# Substitutions in a nanobody directed at ant replication protein A

The starting design is a 116-residue nanobody (VHH) modelled against a sequence from the 70 kDa DNA-binding subunit of replication protein A of ants (Formicidae). All structures and binding outcomes described here are computed predictions, not measurements.

Target sequence: MYNLTEGALEKIMRDIDVPNPVLQVLSYKKLPRNANKDGSGNDRFRLLISDGQKLNSFTMLSAQLNDLITKNILNDYAICEITKYFMSSVYNNGEYKRVMLILDMEVLVSGDQVGNKIGNPTNIEMKP

Starting nanobody: QVQLQESGGGLVQAGGSLRLSCAASGNISPDYSMGWYRQAPGKEREFVAGINPTKTVYADSVKGRFTISRDNAKNTVYLQMNSLKPEDTAVYYCAADDVEDGFEYWGQGTQVTVSS

Predicted structure:
């Protein structure tokens, strides 16, 4: 089937460019709306992604791609090619957090066809 | 509270150029990213170009023809579109993404029509 781009997430978190990584989206969660905003923005989804070795839960989907979720094109366990992304460093409570923003992607294999988590990936390094 | 206003769209002959502008008003984080997406009739919305404080990225279909730039003093993002083709015809949407807040803001869109 498809091979995940193992090692991609550690490189990406270190600002090493990995063009078009093939990753698994294990699940997604709709974020609650910020109480300080009036709700004028679009819904946002946070993804749990895997490269087969590591997991990352600080991945945001551009709201422009929400149709992938609402039309069930992107679903749990789907294998995706991430064609464009940004990394941001956000300083919060004395720590930097690395947030991946997916700007464009292609679903290569529906999650229904994959059916399971590939490999036994562990969380990428988390700092308290 | 954040509003984005696109301008600069219109009708242009193939091979021509247009420059889109997107002005942001309201309170937006200084570390946000901005970008352009487009949607042609009957097609899915697609990514065109994006910019954050350190990088620019482009869809493969527009590399070498489109240039995104940003004037932080004016909170304005530009998309210079050169060598336009009929397949570039779409409504172009500006988006601003405050990743930490979990919101993405986008405007009403501006029509670009490229005639053959």
């Amino acid at each position: 089937m498809y091979n995940l781009t193992e090692g991609a997430l550690e490189k990406i978190m270190r600002d090493i460019d990995v063009p078009n990584p093939v990753l698994q989206v294990l699940s997604y969660k709709k974020l609650p709306r910020n109480a300080n905003k009036d709700g004028s923005g679009n819904d946002r989804f946070r993804l749990l992604i895997s490269d087969g070795q590591k997991l990352n839960s600080f991945t945001m989907l551009s709201a422009q791609l929400n149709d992938l979720i609402t039309k069930n094109i992107l679903n749990d366990y789907a294998i995706c090619e991430i064609t464009k992304y940004f990394m941001s460093s956000v300083y919060n409570n004395g720590e930097y957090k690395r947030v991946m923003l997916i700007l464009d992607m292609e679903v290569l294999v529906s999650g229904d066809q994959v059916g399971n988590k590939i490999g036994n990936p562990t969380n990428i390094e988390m700092k308290p | 509270q954040v509003q984005l206003q696109e301008s600069g769209g219109g009708l242009v002959q193939a091979g021509g150029s247009l420059r889109l502008s997107c002005a942001a008003s309201g309170n937006i984080s200084p570390d946000y990213s901005m970008g352009w997406y487009r949607q042609a009739p009957g097609k899915e919305r697609e990514f065109v170009a994006g910019i954050n404080p350190t990088k620019t990225v482009y869809a493969d279909s527009v590399k070498g023809r489109f240039t995104i730039s940003r004037d932080n003093a004016k909170n304005t993002v530009y998309l210079q579109m050169n060598s336009l083709k009929p397949e570039d015809t779409a409504v172009y949407y500006c988006a601003a993404d405050d990743v930490e807040d979990g919101f993405e803001y986008w405007g009403q869109g501006t029509q670009v029509t490229v005639s053959s």

Numbering runs sequentially along each chain rather than following an antibody scheme. Target residues are identified as such, and all others belong to the nanobody.

The nanobody engages the target through both its CDR loops and its framework. Ser33 of CDR1 and Asn52, Lys55 and Val57 of CDR2 gather around target Phe86, on a strand. Framework Tyr37 and Arg45 hydrogen-bond to target Ser62 and Gln64, respectively, while Phe47 rests against target Lys84, Leu103 and Asp104. In CDR3, Asp97 and Asp101 form salt bridges with the target loop residues Arg44 and Lys37. Each mutant is compared with its parent, the best design up to that point.

## Ile51→Arg, Val57→Pro and Asp97→Glu

With Ile51→Arg and Val57→Pro in CDR2 and Asp97→Glu in CDR3, the modelled interface deteriorates sharply. In the parent, Val57 lies against target Phe86, Ile51 grazes it, and Asp97 pairs with target Arg44. The mutant has no reliable placement, so the added charge, constrained backbone and longer acid are all possible causes.

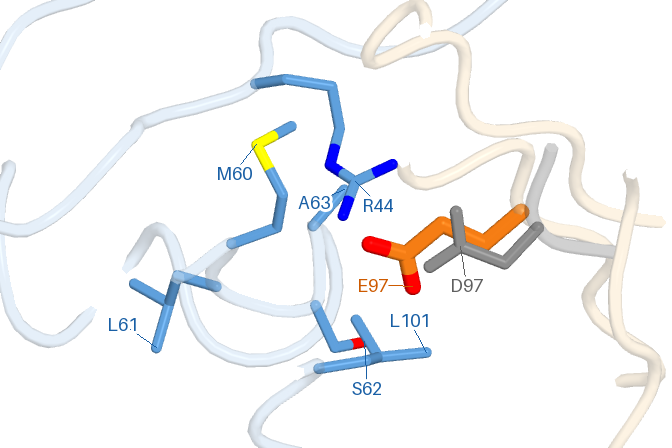
Asp97→Glu is overlaid on the parent's pose near target Arg44, Ser62 and Leu101, with the old side chain gray, the new one orange and target residues blue. These views use one predicted model apiece and draw its polar contacts as dashes; the text counts only contacts that most of the models share.

## Asp101→Gln, Glu104→Tyr and Tyr105→Gln

The CDR3 substitutions Asp101→Gln, Glu104→Tyr and Tyr105→Gln leave the prediction essentially unchanged. Gln101 gives up the salt bridge to target Lys37, and Gln105 makes no lasting contact. Tyr104 still lies against target Arg44 and Ala63 but lacks the glutamate's hydrogen bonds to target Ser62 and the Ala63 backbone. These polar contacts appear dispensable in this parent, although it is not carried forward in the mutant's form and remains as it was.

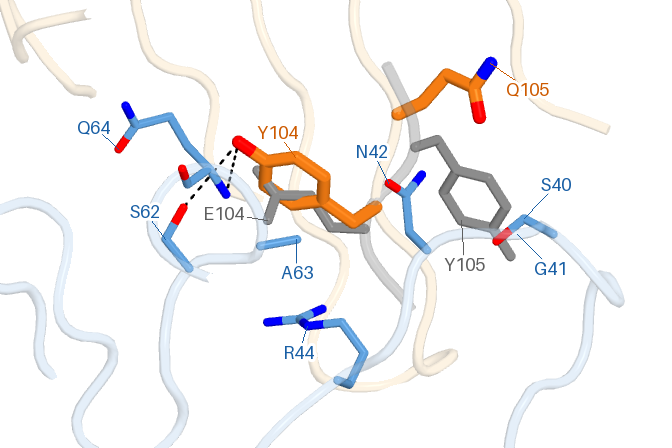
Glu104→Tyr and Tyr105→Gln are shown with target Arg44, Ser62 and Ala63.

## Ser33→Tyr, Asn52→Phe and Glu104→Trp

The mutant carrying Ser33→Tyr, Asn52→Phe and Glu104→Trp comes out far behind in the prediction. Two small polar residues touching target Phe86 become aromatic, as does the glutamate beside target Ser62. Crowding is plausible, but no dependable complex emerges to show where it might occur.

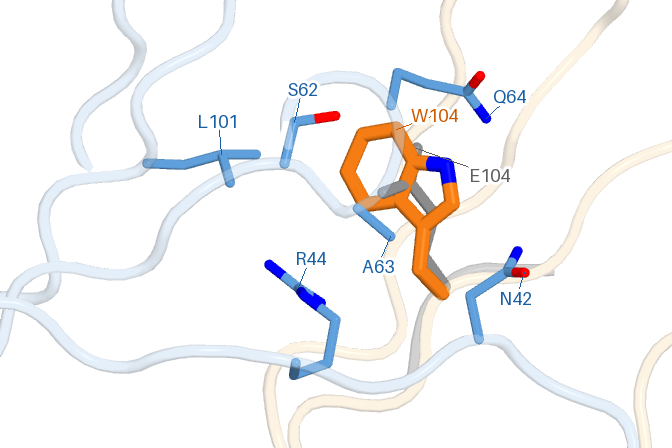
Glu104→Trp is overlaid on the parent's pose near target Arg44, Ser62 and Gln64.

## Asn27→Thr, Gly50→Asp and Glu104→Asp

Combining Asn27→Thr, Gly50→Asp and Glu104→Asp is computed to be strongly unfavorable, and the binding mode becomes uncertain. Asn27 in CDR1 has no steady partner in the parent, whereas Gly50 in CDR2 sits at the edge of target Phe86, where a carboxylate may fit poorly. Asp104 also has less reach toward target Ser62. These effects cannot be separated.

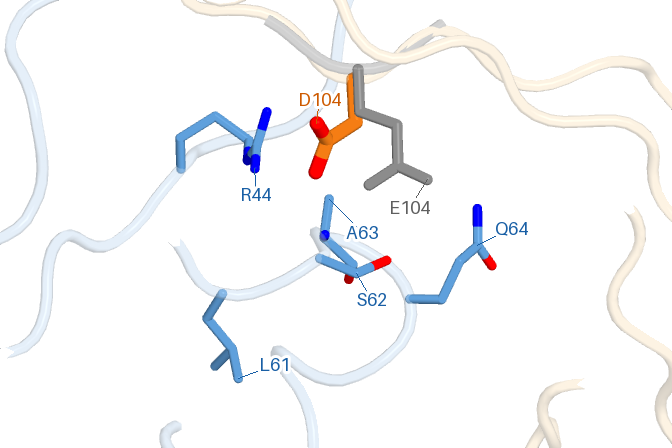
Glu104→Asp is overlaid on the parent's pose beside target Ser62 and Ala63.

## Val57→Ile, Asp97→Tyr and Gly102→Phe

Together, Val57→Ile, Asp97→Tyr and Gly102→Phe outperform the parent in silico by a wide margin, and this mutant becomes the parent. Ile57 reaches target Lys84 as well as Phe86. Tyr97 exchanges the salt bridge with target Arg44 for packing against target Leu101 and Leu103 and a hydrogen bond to target Ser62. Where glycine barely met the surface, Phe102 covers target Leu31, Arg46, Thr59, Met60 and Val99. Greater burial of nonpolar surface probably underlies the gain, though no single substitution can be credited.

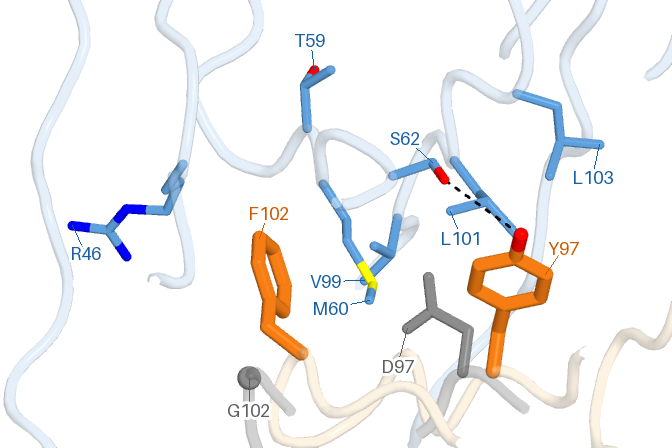
Gly102→Phe and Asp97→Tyr are shown with target Met60, Ser62, Val99 and Leu103.

## Ser33→Asn, Glu104→Tyr and Tyr105→Trp

The set Ser33→Asn, Glu104→Tyr and Tyr105→Trp underperforms badly in silico, yielding no trustworthy pose. The parent has Ser33 against target Phe86, Glu104 bonded to the backbone of target Ala63, and Tyr105 without a stable partner. Because Tyr104 was tolerated earlier, the cause may lie in the other substitutions or in how it fits the bulkier CDR3.

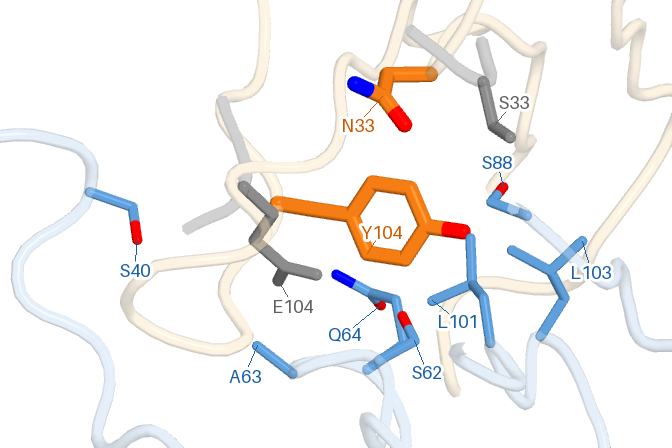
Glu104→Tyr and Ser33→Asn are overlaid on the parent's pose near target Ala63 and Ser88.

## Asp98→Glu

With Asp98→Glu alone, the modelled interface deteriorates severely. Asp98 in CDR3 only brushes target Lys37 and Met60, and the substitution preserves its charge, so contacts do not explain the loss of a credible pose. The shorter side chain may help shape the loop.

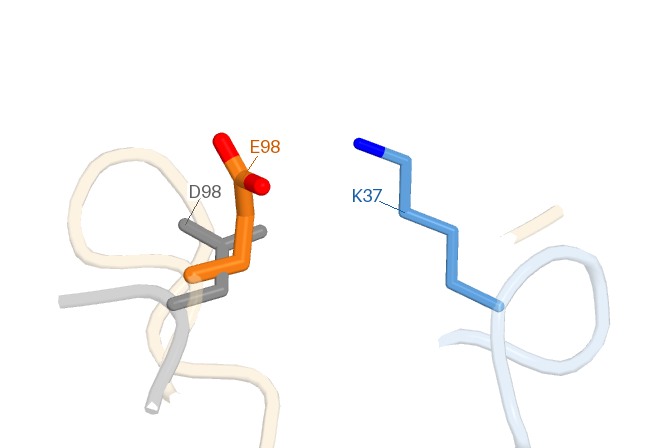
Asp98→Glu is shown beside target Lys37.

## Tyr105→Lys

Tyr105→Lys is computed to be highly unfavorable. This CDR3 tyrosine has no persistent target contact, yet the mutant cannot be placed with confidence. Since neutral glutamine was tolerated in an earlier combination, repulsion from nearby target Lys37 is one possible explanation.

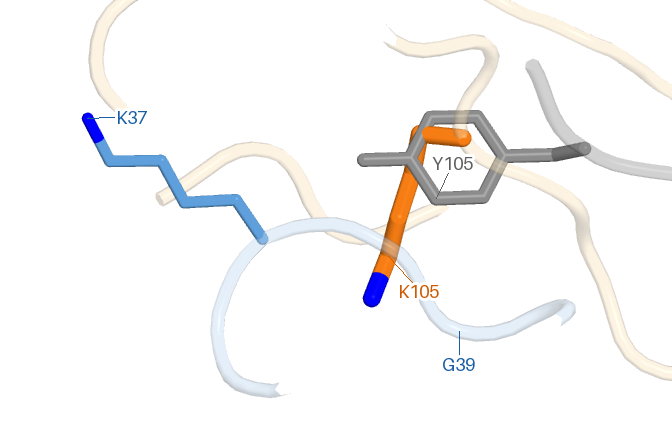
Tyr105→Lys is shown near target Lys37 and Gly39.

## Glu100→Arg

Glu100→Arg comes out ahead in the prediction and is carried forward. Both side chains at this CDR3 position lie against target Val90, on a strand, while Tyr105 gains a hydrogen bond to the backbone of target Lys37. No new salt bridge appears, so the benefit may arise indirectly from an adjustment of this acidic loop.

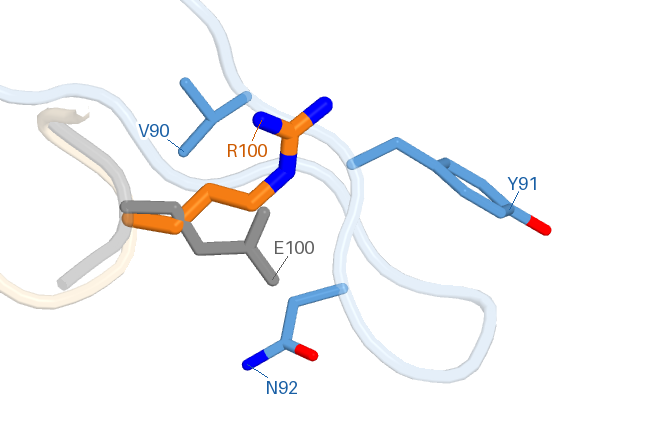
Glu100→Arg is shown with target Val90, Tyr91 and Asn92.

## Asp101→Glu

Asp101→Glu performs on a par with the parent in silico and is not retained. Either acid forms the salt bridge with target Lys37 and a backbone hydrogen bond to target Arg44. The flexible lysine presumably accommodates the extra length.

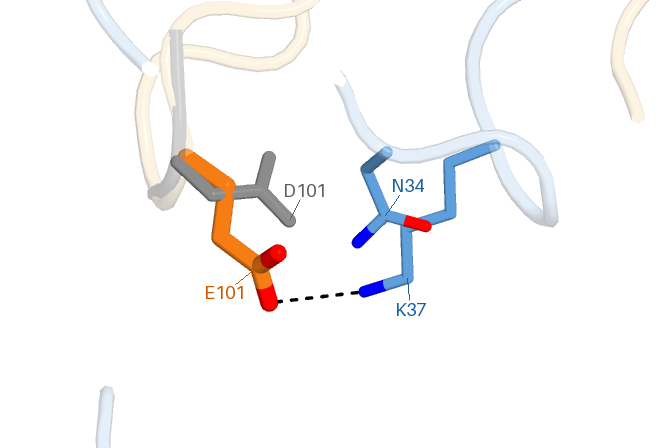
Asp101→Glu is shown with target Asn34 and Lys37.

## Phe102→Ser, Phe103→Trp and Tyr105→Asn

The CDR3 mutant Phe102→Ser, Phe103→Trp and Tyr105→Asn falls far behind in the prediction. Phe102 had covered the patch around target Met60, and Phe103 had rested on the loop bearing target Asn34 and Lys37; their replacements only skim target Arg44. Asn105 loses the backbone bond to target Lys37. The nanobody shifts, and Tyr97 parts from target Ser62 and Leu103, suggesting that these CDR3 contacts support one another.

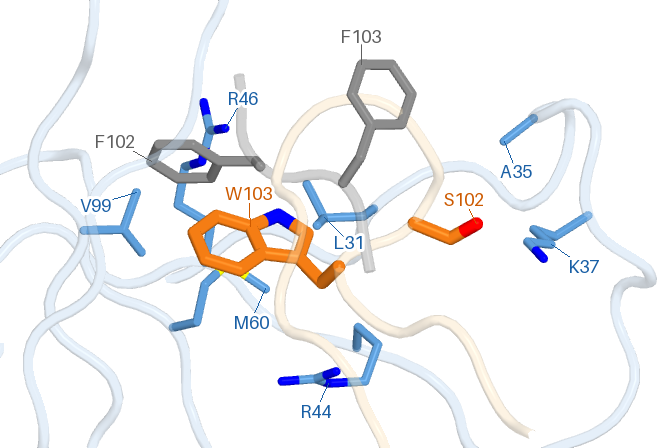
Phe102→Ser and Phe103→Trp are shown near target Lys37, Arg44 and Met60, with the parent overlaid on the mutant's pose.

## Ile57→Pro

Ile57→Pro underperforms greatly in silico, leaving no well-defined complex. Isoleucine packs against target Lys84 and Phe86, whereas proline has less reach and no backbone NH, and may distort CDR2. The same residue could therefore have contributed to the first mutant's result.

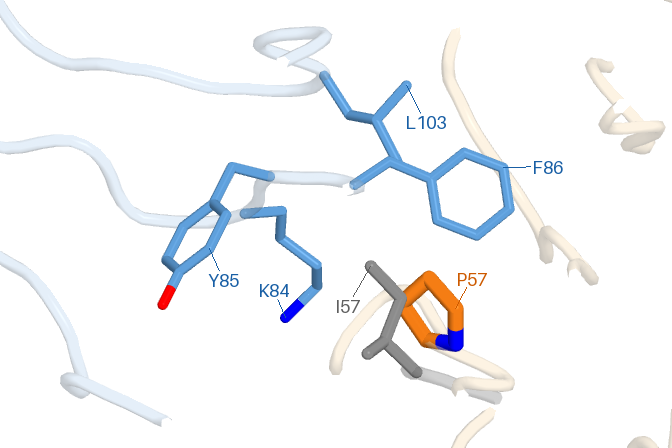
Ile57→Pro is shown with target Lys84 and Phe86.

## Val99→Leu, Phe102→Tyr and Phe103→Glu

With Val99→Leu, Phe102→Tyr and Phe103→Glu in CDR3, the modelled interface improves, establishing a new parent. Leu99 adds target Met60 to the existing contacts with target Val99 and Leu101. Tyr102 keeps most of the phenylalanine's packing and gains a backbone hydrogen bond to target Arg44. Glu103 replaces an aromatic contact with a salt bridge to target Arg44 and a hydrogen bond to target Asn34, although Tyr105 loses its bond to target Lys37. An acid plausibly suits this basic loop, but the gain belongs to the three substitutions jointly.

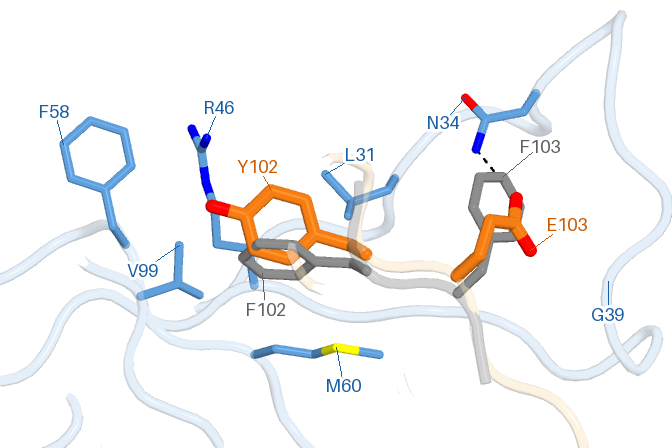
Phe102→Tyr and Phe103→Glu are shown with target Leu31, Asn34, Arg46 and Met60.

## Tyr97→Gly

Tyr97→Gly is computed to be markedly unfavorable, with no convincing pose. It removes the ring lying on target Met60, Leu101 and Leu103, along with the hydrogen bond to target Ser62. This isolated substitution supports an anchoring role for Tyr97, although glycine may also loosen CDR3.

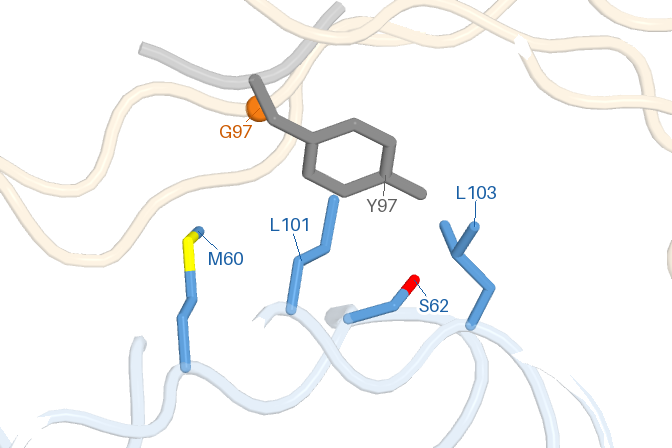
Tyr97→Gly is overlaid on the parent's pose with target Met60, Ser62, Leu101 and Leu103.

## Asp31→Glu, Ser33→Asn and Met34→Leu

The CDR1 substitutions Asp31→Glu, Ser33→Asn and Met34→Leu come out level with the parent in the prediction and are not adopted. Glu31 and Leu34 remain peripheral. Asn33 turns the serine's glancing contacts into packing on target Phe86 and Leu101 and a hydrogen bond to target Ser88, without net benefit. Asparagine is thus acceptable here, at least in this combination.

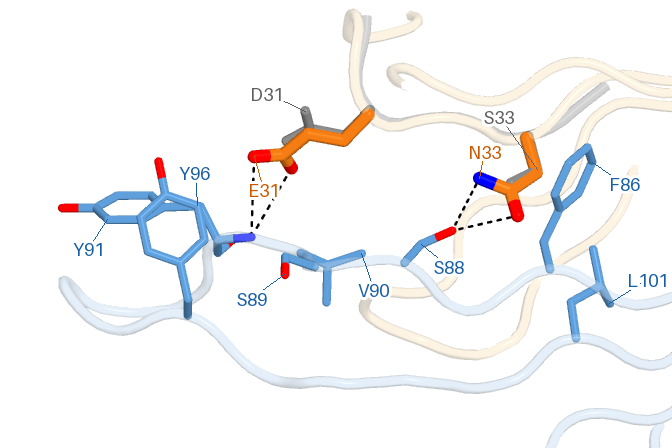
Ser33→Asn and Asp31→Glu are shown with target Phe86, Ser88, Val90 and Tyr91.

## What the predictions favor for this target

The best design carries Val57→Ile, Asp97→Tyr, Val99→Leu, Glu100→Arg, Gly102→Tyr and Phe103→Glu. It comes out far ahead of the starting nanobody in the prediction, with a confidently modelled interface.

Final nanobody: QVQLQESGGGLVQAGGSLRLSCAASGNISPDYSMGWYRQAPGKEREFVAGINPTKTIYADSVKGRFTISRDNAKNTVYLQMNSLKPEDTAVYYCAAYDLRDYEEYWGQGTQVTVSS

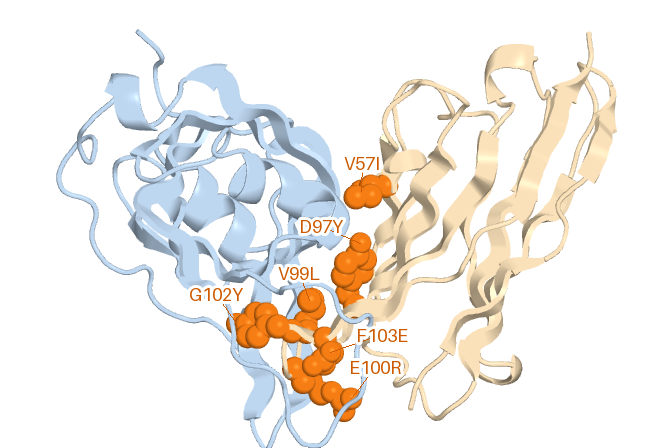
The final complex is shown with the target pale blue, the nanobody pale orange and the side chains that differ from the start as orange spheres.

The predictions favor a CDR3 that covers the nonpolar surface formed by target Leu31, Met60, Val99, Leu101 and Leu103. This calls for tyrosine at position 97, which also bonds to target Ser62, an aliphatic residue at 99 and an aromatic ring at 102. Acids at 98, 101 and 103 complement target Lys37 and Arg44, with aspartate preferred at 98 and either acid accepted at 101. Arginine is favored over glutamate at 100, beside target Val90. Outside CDR3, a branched aliphatic residue at 57 suits target Phe86, while the unvaried framework residues Tyr37, Arg45 and Phe47 support the interface.

The substitutions most clearly to be avoided are proline at 57, glycine at 97, glutamate at 98 and lysine at 105, each computed to be strongly unfavorable on its own. Serine at 102 and bulky or charged additions around target Phe86 also warrant caution, although that evidence comes only from combined substitutions.